Swapping side chains on a minibinder for IF-3

The target was translation initiation factor IF-3 from Bdellovibrionales, possibly a single domain of it.

Target sequence: MNERIKAPEIRVIGSDGKMLGILSPREALAIAENEGLDLVEVAPEAKPPTCKILDYGKYLYEQKKKAQESKKKQVQVQIKEIQVRPRTDQHDIDTKLRKSRKFLLDGDKVRLNMRFRGREMAHKEVGRKLLMGMVKDLEDIAVVEIEPKMEGQHLFLIMVGDKKKIDYYKKAQAENQSSDTSADASTGASAE

Starting binder sequence: PDPYFYALENEFFDVVDRYGEVNKEVYDRYYDEAIDRFYDKYGDIDVDPYFERFKELKFILLQ

Folding the sequences together gives this model.
């Protein structure tokens, strides 16, 4: 931040979002000081490092405000996004399914989002099949709320947990765990 | 540190360089273009783990 920036050259984004180009830290600081603002490293590992001119005090205030609003929204259903590629291998698909399942069981909605690149547009049906396979895997606890649709280069759908299916899933899971303990208490197993 | 995250980040700022500005109207489009550039260079790298970090980047860049 400000004078602590040591790189000989930095990419500088102005307070208005315009690219000011590659500058020395001294040149960038002079611009920031002339506007009464701060020079902040937003991507220190970029080549060259990228900095933005902004009001750091305002940024901290807005960050605290955003955190307070996120805490307030904890009582509301959230939509969690899962990004999928048309050629995602099965291991990565299984990982994304585990995340999706956890979100759905926690009461959140899941947006499965698939982005097609230009040459991948020739393979849209393969990607669509991959998404529908994921939907089928999750149907034991969820239903499709928004059917698959294209928005630009994105194919997406939204799933929501189904209370009936989740209740059944949780009872089945509890019975599997109870089978180890129900050897001690045999009566009423099917009623619990 | 994840070198593929930094590679995607570099592609994003190269896109910003090309168009000369970044604001809330164009950020998502520039991110999409950066992903295309990243995939062209690195192939089948899953960028899903980087999605939240780019939301944080969006927040600070649009201040």
């Amino acid at each position: 931040m400000n004078e602590r920036i040591k790189a000989p050259e930095i990419r500088v984004i102005g307070s208005d979002g315009k690219m000011l180009g590659i500058l020395s830290p001294r040149e960038a600081l002079a611009i920031a000081e002339n506007e009464g603002l701060d020079l902040v490293e937003v991507a220190p590992e970029a080549k060259p490092p990228t900095c933005k001119i902004l009001d750091y005090g305002k940024y901290l205030y807005e960050q605290k405000k955003k955190a307070q609003e996120s805490k307030k929204k904890q009582v509301q259903v959230q939509i969690k996004e899962i990004q999928v590629r048309p050629r995602t291998d099965q291991h990565d698909i299984d990982t994304k399914l585990r995340k999706s399942r956890k979100f759905l069981l926690d009461g959140d909605k899941v947006r499965l989002n698939m982005r097609f690149r230009g040459r991948e547009m020739a393979h849209k049906e393969v990607g669509r099949k991959l998404l529908m396979g994921m939907v089928k895997d999750l149907e034991d606890i969820a239903v499709v709320e928004i059917e698959p649709k294209m928005e630009g280069q994105h194919l997406f759908l939204i799933m929501v947990g189904d209370k009936k299916k989740i209740d059944y899933y949780k009872k089945a899971q509890a019975e599997n765990q109870s089978s180890d303990t129900s050897a001690d208490a045999s009566t009423g197993a099917s009623a619990e | 540190p994840d070198p593929y995250f930094y590679a995607l980040e570099n592609e994003f700022f190269d896109v910003v360089d090309r168009y000369g500005e970044v604001n809330k109207e164009v950020y998502d489009r520039y991110y999409d273009e950066a992903i295309d550039r990243f995939y062209d260079k690195y192939g089948d790298i899953d960028v899903d783990p980087y999605f939240e970090r780019f939301k944080e980047l969006k927040f600070i860049l649009l201040q």

All structures and outcomes here came from a prediction model, and real binding may differ.

Round 1 made the swaps D32→E and I60→E in the starting binder, the first template. D32 had bonded with target R115 and H154, while I60 lay against target V42, L54 and Y59. When assessed, the variant was predicted to underperform the template. E32 kept the same partners, but E60 reached only V42, so the likely cost was putting a charge on a hydrophobic patch.

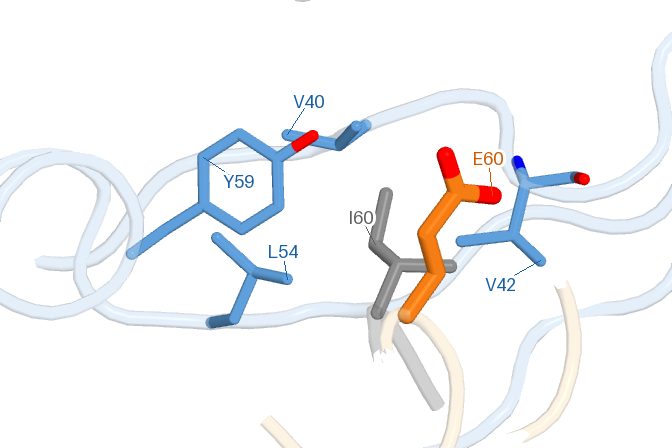
I60→E near target V40, V42, L54 and Y59, with the old side chain gray, the new one orange and target residues blue. The close-ups each come from a single predicted structure, whose polar contacts are dashed; the description keeps to bonds found in a majority of the models.

Round 2 tried Y6→Q and F51→K. Y6 had rested on target E45, and F51 on target E81 and Q83. The variant behaved in the model as an improved binder and became the template. Q6 hydrogen-bonded to the backbone of E45, and K51 gave E81 both a backbone hydrogen bond and a salt bridge. Polar side chains probably suited these acidic spots better than aromatic rings, though the credit could not be divided.

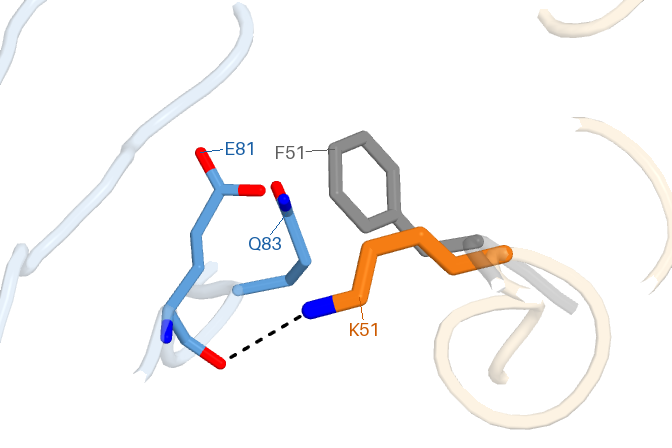
F51→K beside target E81 and Q83.

Round 3 combined D17→E with I60→L. D17 had formed a salt bridge with target R11 and touched target M19, and I60 sat against target V42 and Y59. Were these swaps adopted, the target would be expected to be held more weakly, so they were dropped. Both new residues kept the same partners, leaving the decline unexplained by the contacts.

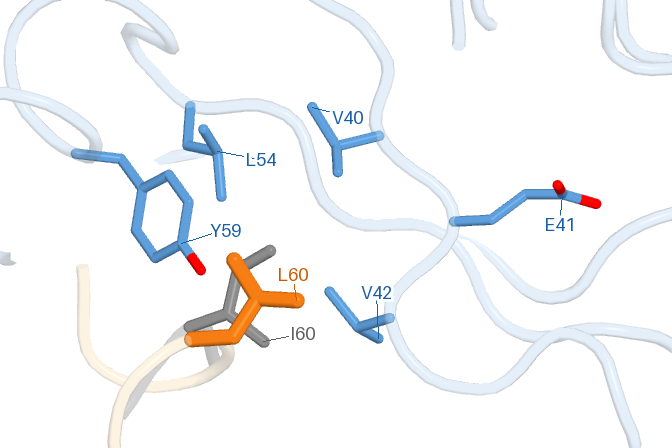
I60→L among target V40, E41, V42, L54 and Y59.

Round 4 paired D17→V with D46→Q. D17 had engaged target R11 and M19, while the loop residue D46 only grazed target K96. Given these swaps, predicted binding dropped sharply. The model could not place the binder reliably, so there were no new contacts to interpret and no way to say which swap was responsible.

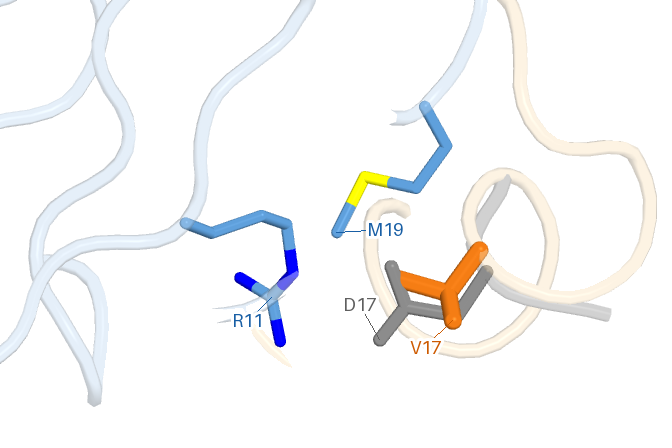
D17→V near target R11 and M19, with the variant laid onto the earlier design's pose.

Round 5 brought N10→H and Y39→L. N10 had hydrogen-bonded to the backbone of target K47, and Y39 had lain along target R85 and R117, with a hydrogen bond to R85. The variant showed about the same computed binding, and the template stayed. H10 found no lasting partner and L39 kept only R117, which suggested that the lost hydrogen bonds were dispensable.

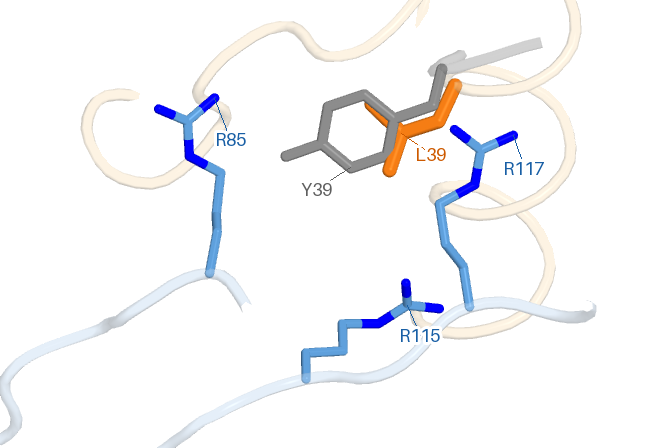
Y39→L beside target R85, R115 and R117.

Round 6 tested Y39→V and F59→L. Y39 had met target R85 and R117, and the binder's F59 ring had nestled against Y59, E62, Q63 and K66 on a target helix. In the prediction, the change seemed to hurt badly. V39 kept R117, L59 kept only K66, and binder K51 lost its hydrogen bond to target E81. Since a similar loss of contact at position 39 had just been tolerated, the missing F59 ring was the likelier cause.

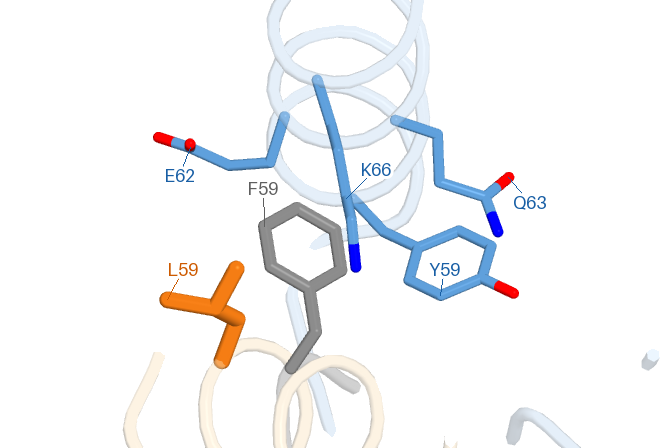
F59→L facing target Y59, E62, Q63 and K66.

Round 7 introduced G20→M and F59→E. G20 had shared a backbone hydrogen bond with target M19, and F59 had spanned the target helix from Y59 to K66. On assessment, the modelled binder fell far short of the template. M20 preserved the backbone bond, while E59 formed a salt bridge with K66 but left the rest of the helix, and binder K51 again lost its hydrogen bond. A charge pair apparently could not replace the ring's broad surface, though losing a flexible glycine may also have mattered.

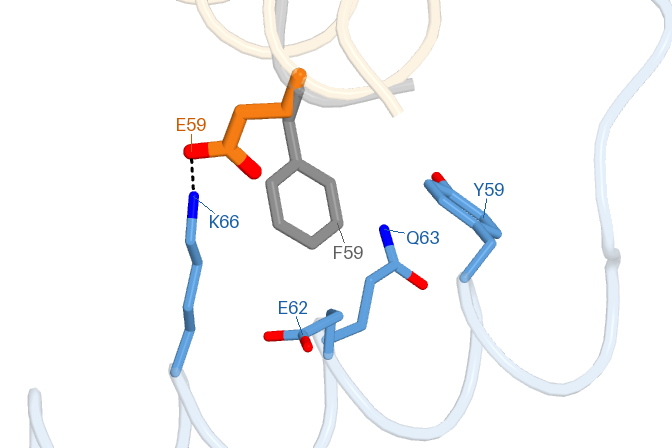
F59→E facing target Y59, E62, Q63 and K66.

Round 8 made F5→Y and K51→F. F5 had no consistent contact with the target, whereas K51 held target E81 by a salt bridge and a backbone hydrogen bond. The variant behaved as a compromised binder in the model. Y5 likewise found no partner, and F51 went back to leaning on target E81 and Q83. Together with round 2, this pointed to the value of a polar, positive side chain at 51.

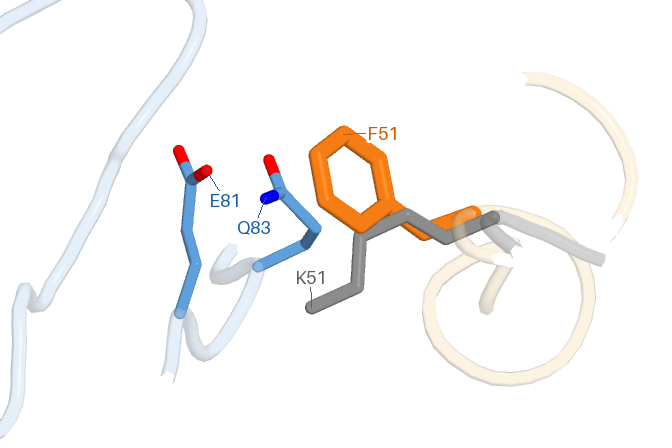
K51→F beside target E81 and Q83.

Round 9 tried E9→L and D17→S. E9 had touched target A43 and A46, and D17 had touched target M19 and paired with target R11. Should the swaps be adopted, the model predicted, the target would be held more tightly, and this variant became the template. L9 lay against target E45 and A46, and S17 kept only M19. Binder F5, F13 and V16 gained contacts, although F13 left target I13 and binder D32 lost its bond to target H154. Leucine plausibly suited this alanine-lined stretch and removed a negative charge near E45, but neither swap was tested alone.

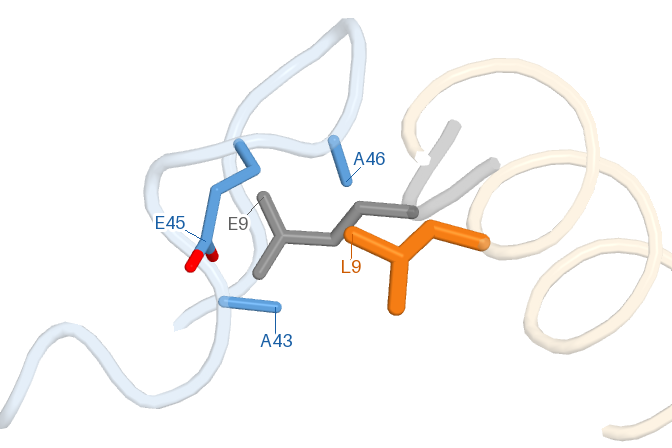
E9→L beside target A43, E45 and A46.

Round 10 combined V16→L with L61→F. V16 had rested on target M19, and L61 had only brushed target I13, V42 and K52. With these swaps, computed binding fell steeply. L16 stayed on M19 and F61 pressed more fully against its neighbors, but binder S17 left M19, binder V22 left I13, and binder K51 lost its salt bridge. The added bulk may have nudged the binder out of position.

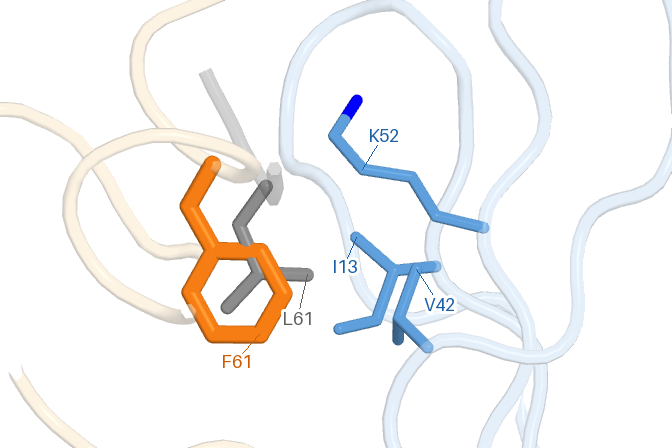
L61→F among target I13, V42 and K52.

Round 11 paired I45→Q with L57→F. I45 had skimmed target R85, and L57 had sat on target V42. The variant showed much poorer predicted binding. Q45 had no stable contact, and F57 reached target V42 and A43, while binder F13 lost target A46 and binder V16 and S17 lost target M19. Again, a larger side chain on the third helix may have gained local contact at the first helix's expense.

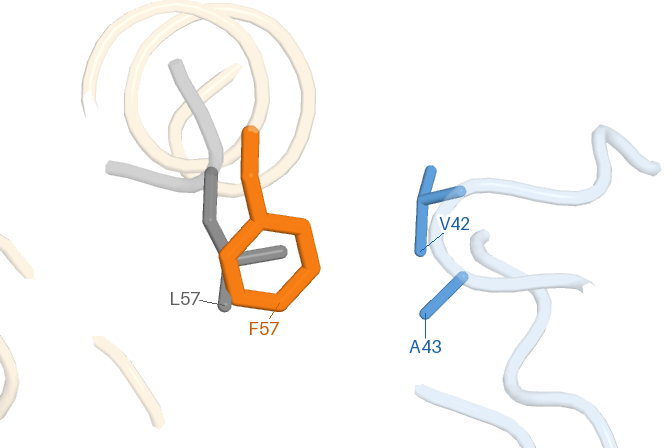
L57→F beside target V42 and A43.

Round 12 brought Q6→F and N10→R. Q6 had hydrogen-bonded to the backbone of target E45 and touched target K47, whose backbone bonded to binder N10. The change seemed to do considerable harm in the model. F6 merely leaned on E45, R10 settled on nothing, and the losses elsewhere included the salt bridge from binder D14 to target R11. Because N10's bond had been expendable in round 5, losing Q6 or accommodating a long, charged arginine seemed the better explanation.

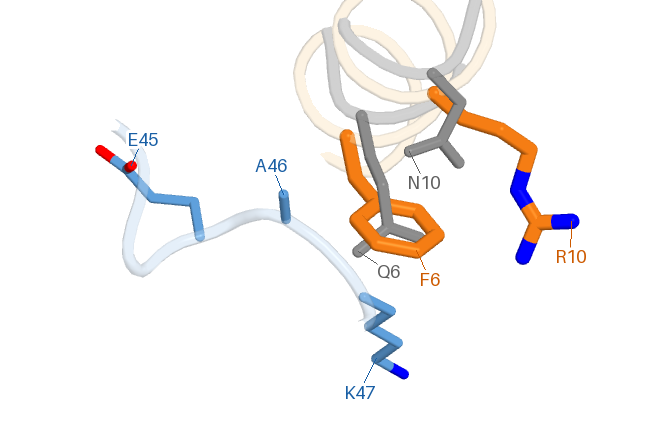
Q6→F and N10→R along target E45, A46 and K47.

Round 13 tested S17→V and F59→Q. S17 had touched target M19, and F59 had covered target Y59, E62, Q63 and K66. Once assessed, this binder was predicted to underperform the template. V17 kept M19, but Q59 made only glancing contact with the helix, and binder D14 lost its salt bridge to target R11. The missing ring was again the likely cause. Valine at 17 still allowed a pose here, so it may not have acted alone in round 4.

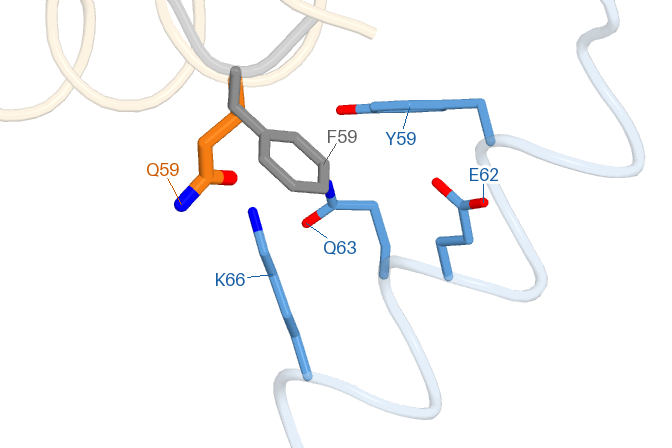
F59→Q facing target Y59, E62, Q63 and K66.

Round 14 made E21→L and D40→E. E21 had lain against target K18, and D40 had formed a salt bridge with target R117. The modelled variant behaved as roughly the template's equal and was not carried forward. L21 touched target G17 as well as K18, while E40 hardly reached R117. Either both positions were tolerant, or small gains and losses cancelled.

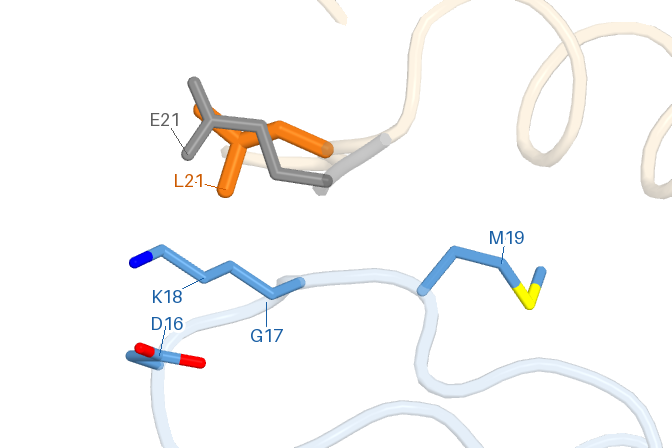
E21→L beside target D16, G17, K18 and M19.

Round 15 tried S17→D and D40→R. S17 had rested on target M19, and D40 had paired with target R117. Were these swaps adopted, the predicted hold on the target would be about equally tight, so the template stayed. D17 recovered its salt bridge to target R11, and R40 had no regular partner. One bridge may have offset the other, or neither mattered much.

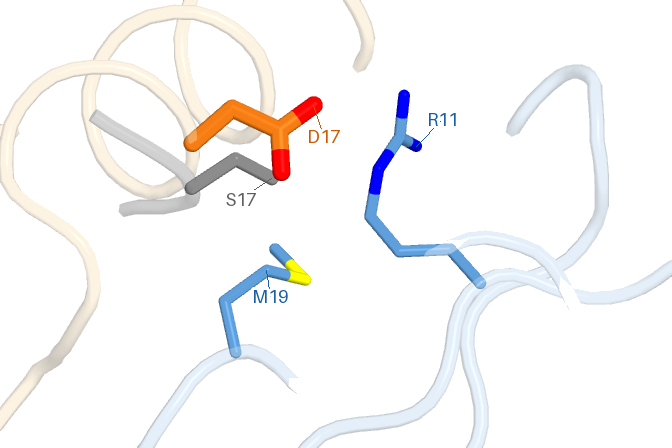
S17→D near target R11 and M19.

Round 16 combined D44→E with Q63→D. D44 had bonded through its backbone to target R85 and paired with target R87, close to the like-charged target E120. The binder's terminal Q63 had touched target Y59. Given these swaps, expected binding dropped a long way. E44 moved its salt bridge to R85 and lost the backbone bond, while D63 left Y59 and just grazed target K52. The longer acid may have upset the loop's fit, or the new charge may have been unwelcome beside the hydrophobic patch.

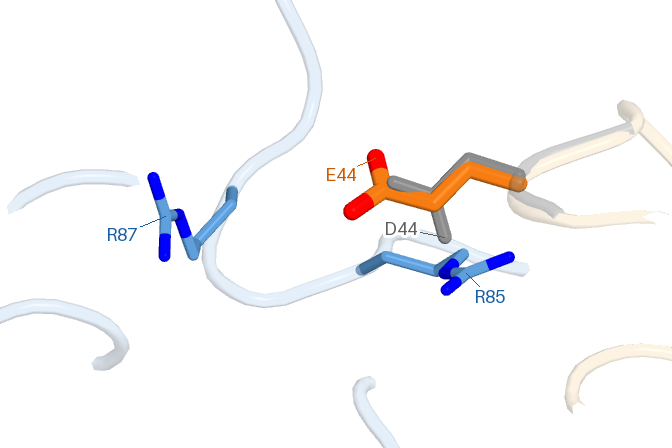
D44→E near target R85 and R87, with the old binder laid onto the new pose.

Round 17 paired Y39→Q with K51→R. Y39 had leaned on target R117, and K51 had held target E81 by a salt bridge and a backbone hydrogen bond. The variant showed essentially unchanged binding in the prediction and was not kept. Q39 stayed on R117. R51 lost the salt bridge but kept the hydrogen bond and lay along target E81 and Q83, suggesting that a long, positive hydrogen-bond donor was enough.

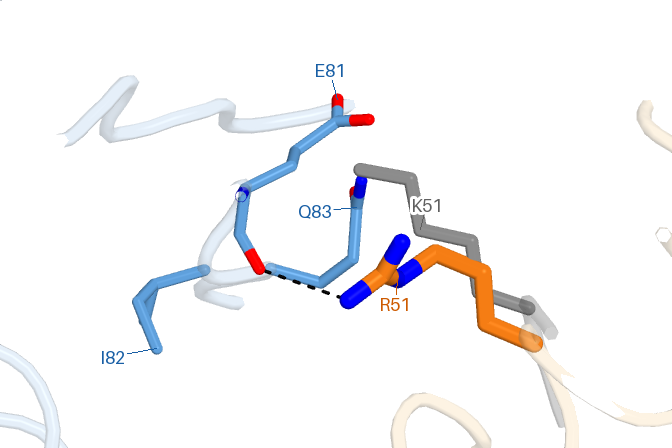
K51→R beside target E81, I82 and Q83.

The best design overall was the template from round 9, which carried Y6→Q, E9→L, D17→S and F51→K. It was predicted to bind far better than the start, with a confidently modelled interface.

Final binder sequence: PDPYFQALLNEFFDVVSRYGEVNKEVYDRYYDEAIDRFYDKYGDIDVDPYKERFKELKFILLQ

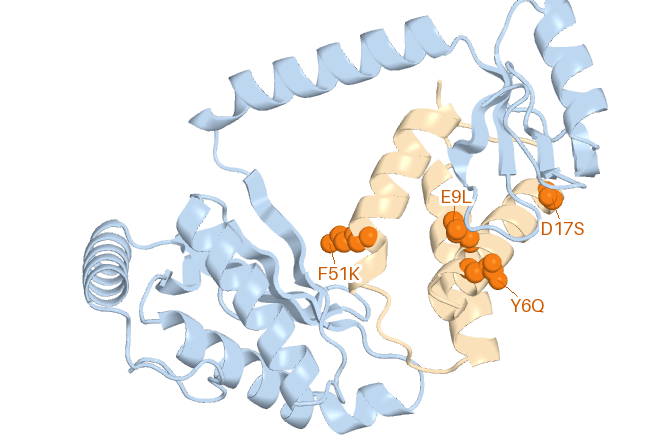
The whole final complex, with the target pale blue, the binder pale orange and side chains that differ from the start as orange spheres.

Because swaps always came in pairs, the preferences at single positions remained inferences. On the binder's third helix, the predictions favored an aromatic ring at 59 across the target helix from Y59 to K66, isoleucine at 60 on target V42, L54 and Y59, and lysine or arginine at 51 reaching the backbone of target E81. On the first helix, they favored glutamine at 6 and leucine at 9 against the target loop around E45 and A46. Binder F13, the backbone bonds from binder G20 and V22, and the salt bridges from binder D36 and D48 also belonged to the interface, though their worth was never tested directly.

Binder positions 17, 21, 39 and 40 accepted some variety. The predictions went against variants that removed the ring at 59, put glutamate or leucine at 60, placed phenylalanine at 6, 51, 57 or 61, or lengthened D44 while making the terminal residue acidic. Overall, they favored hydrophobic side chains that fit without crowding, with hydrogen-bond donors where the target exposed its backbone.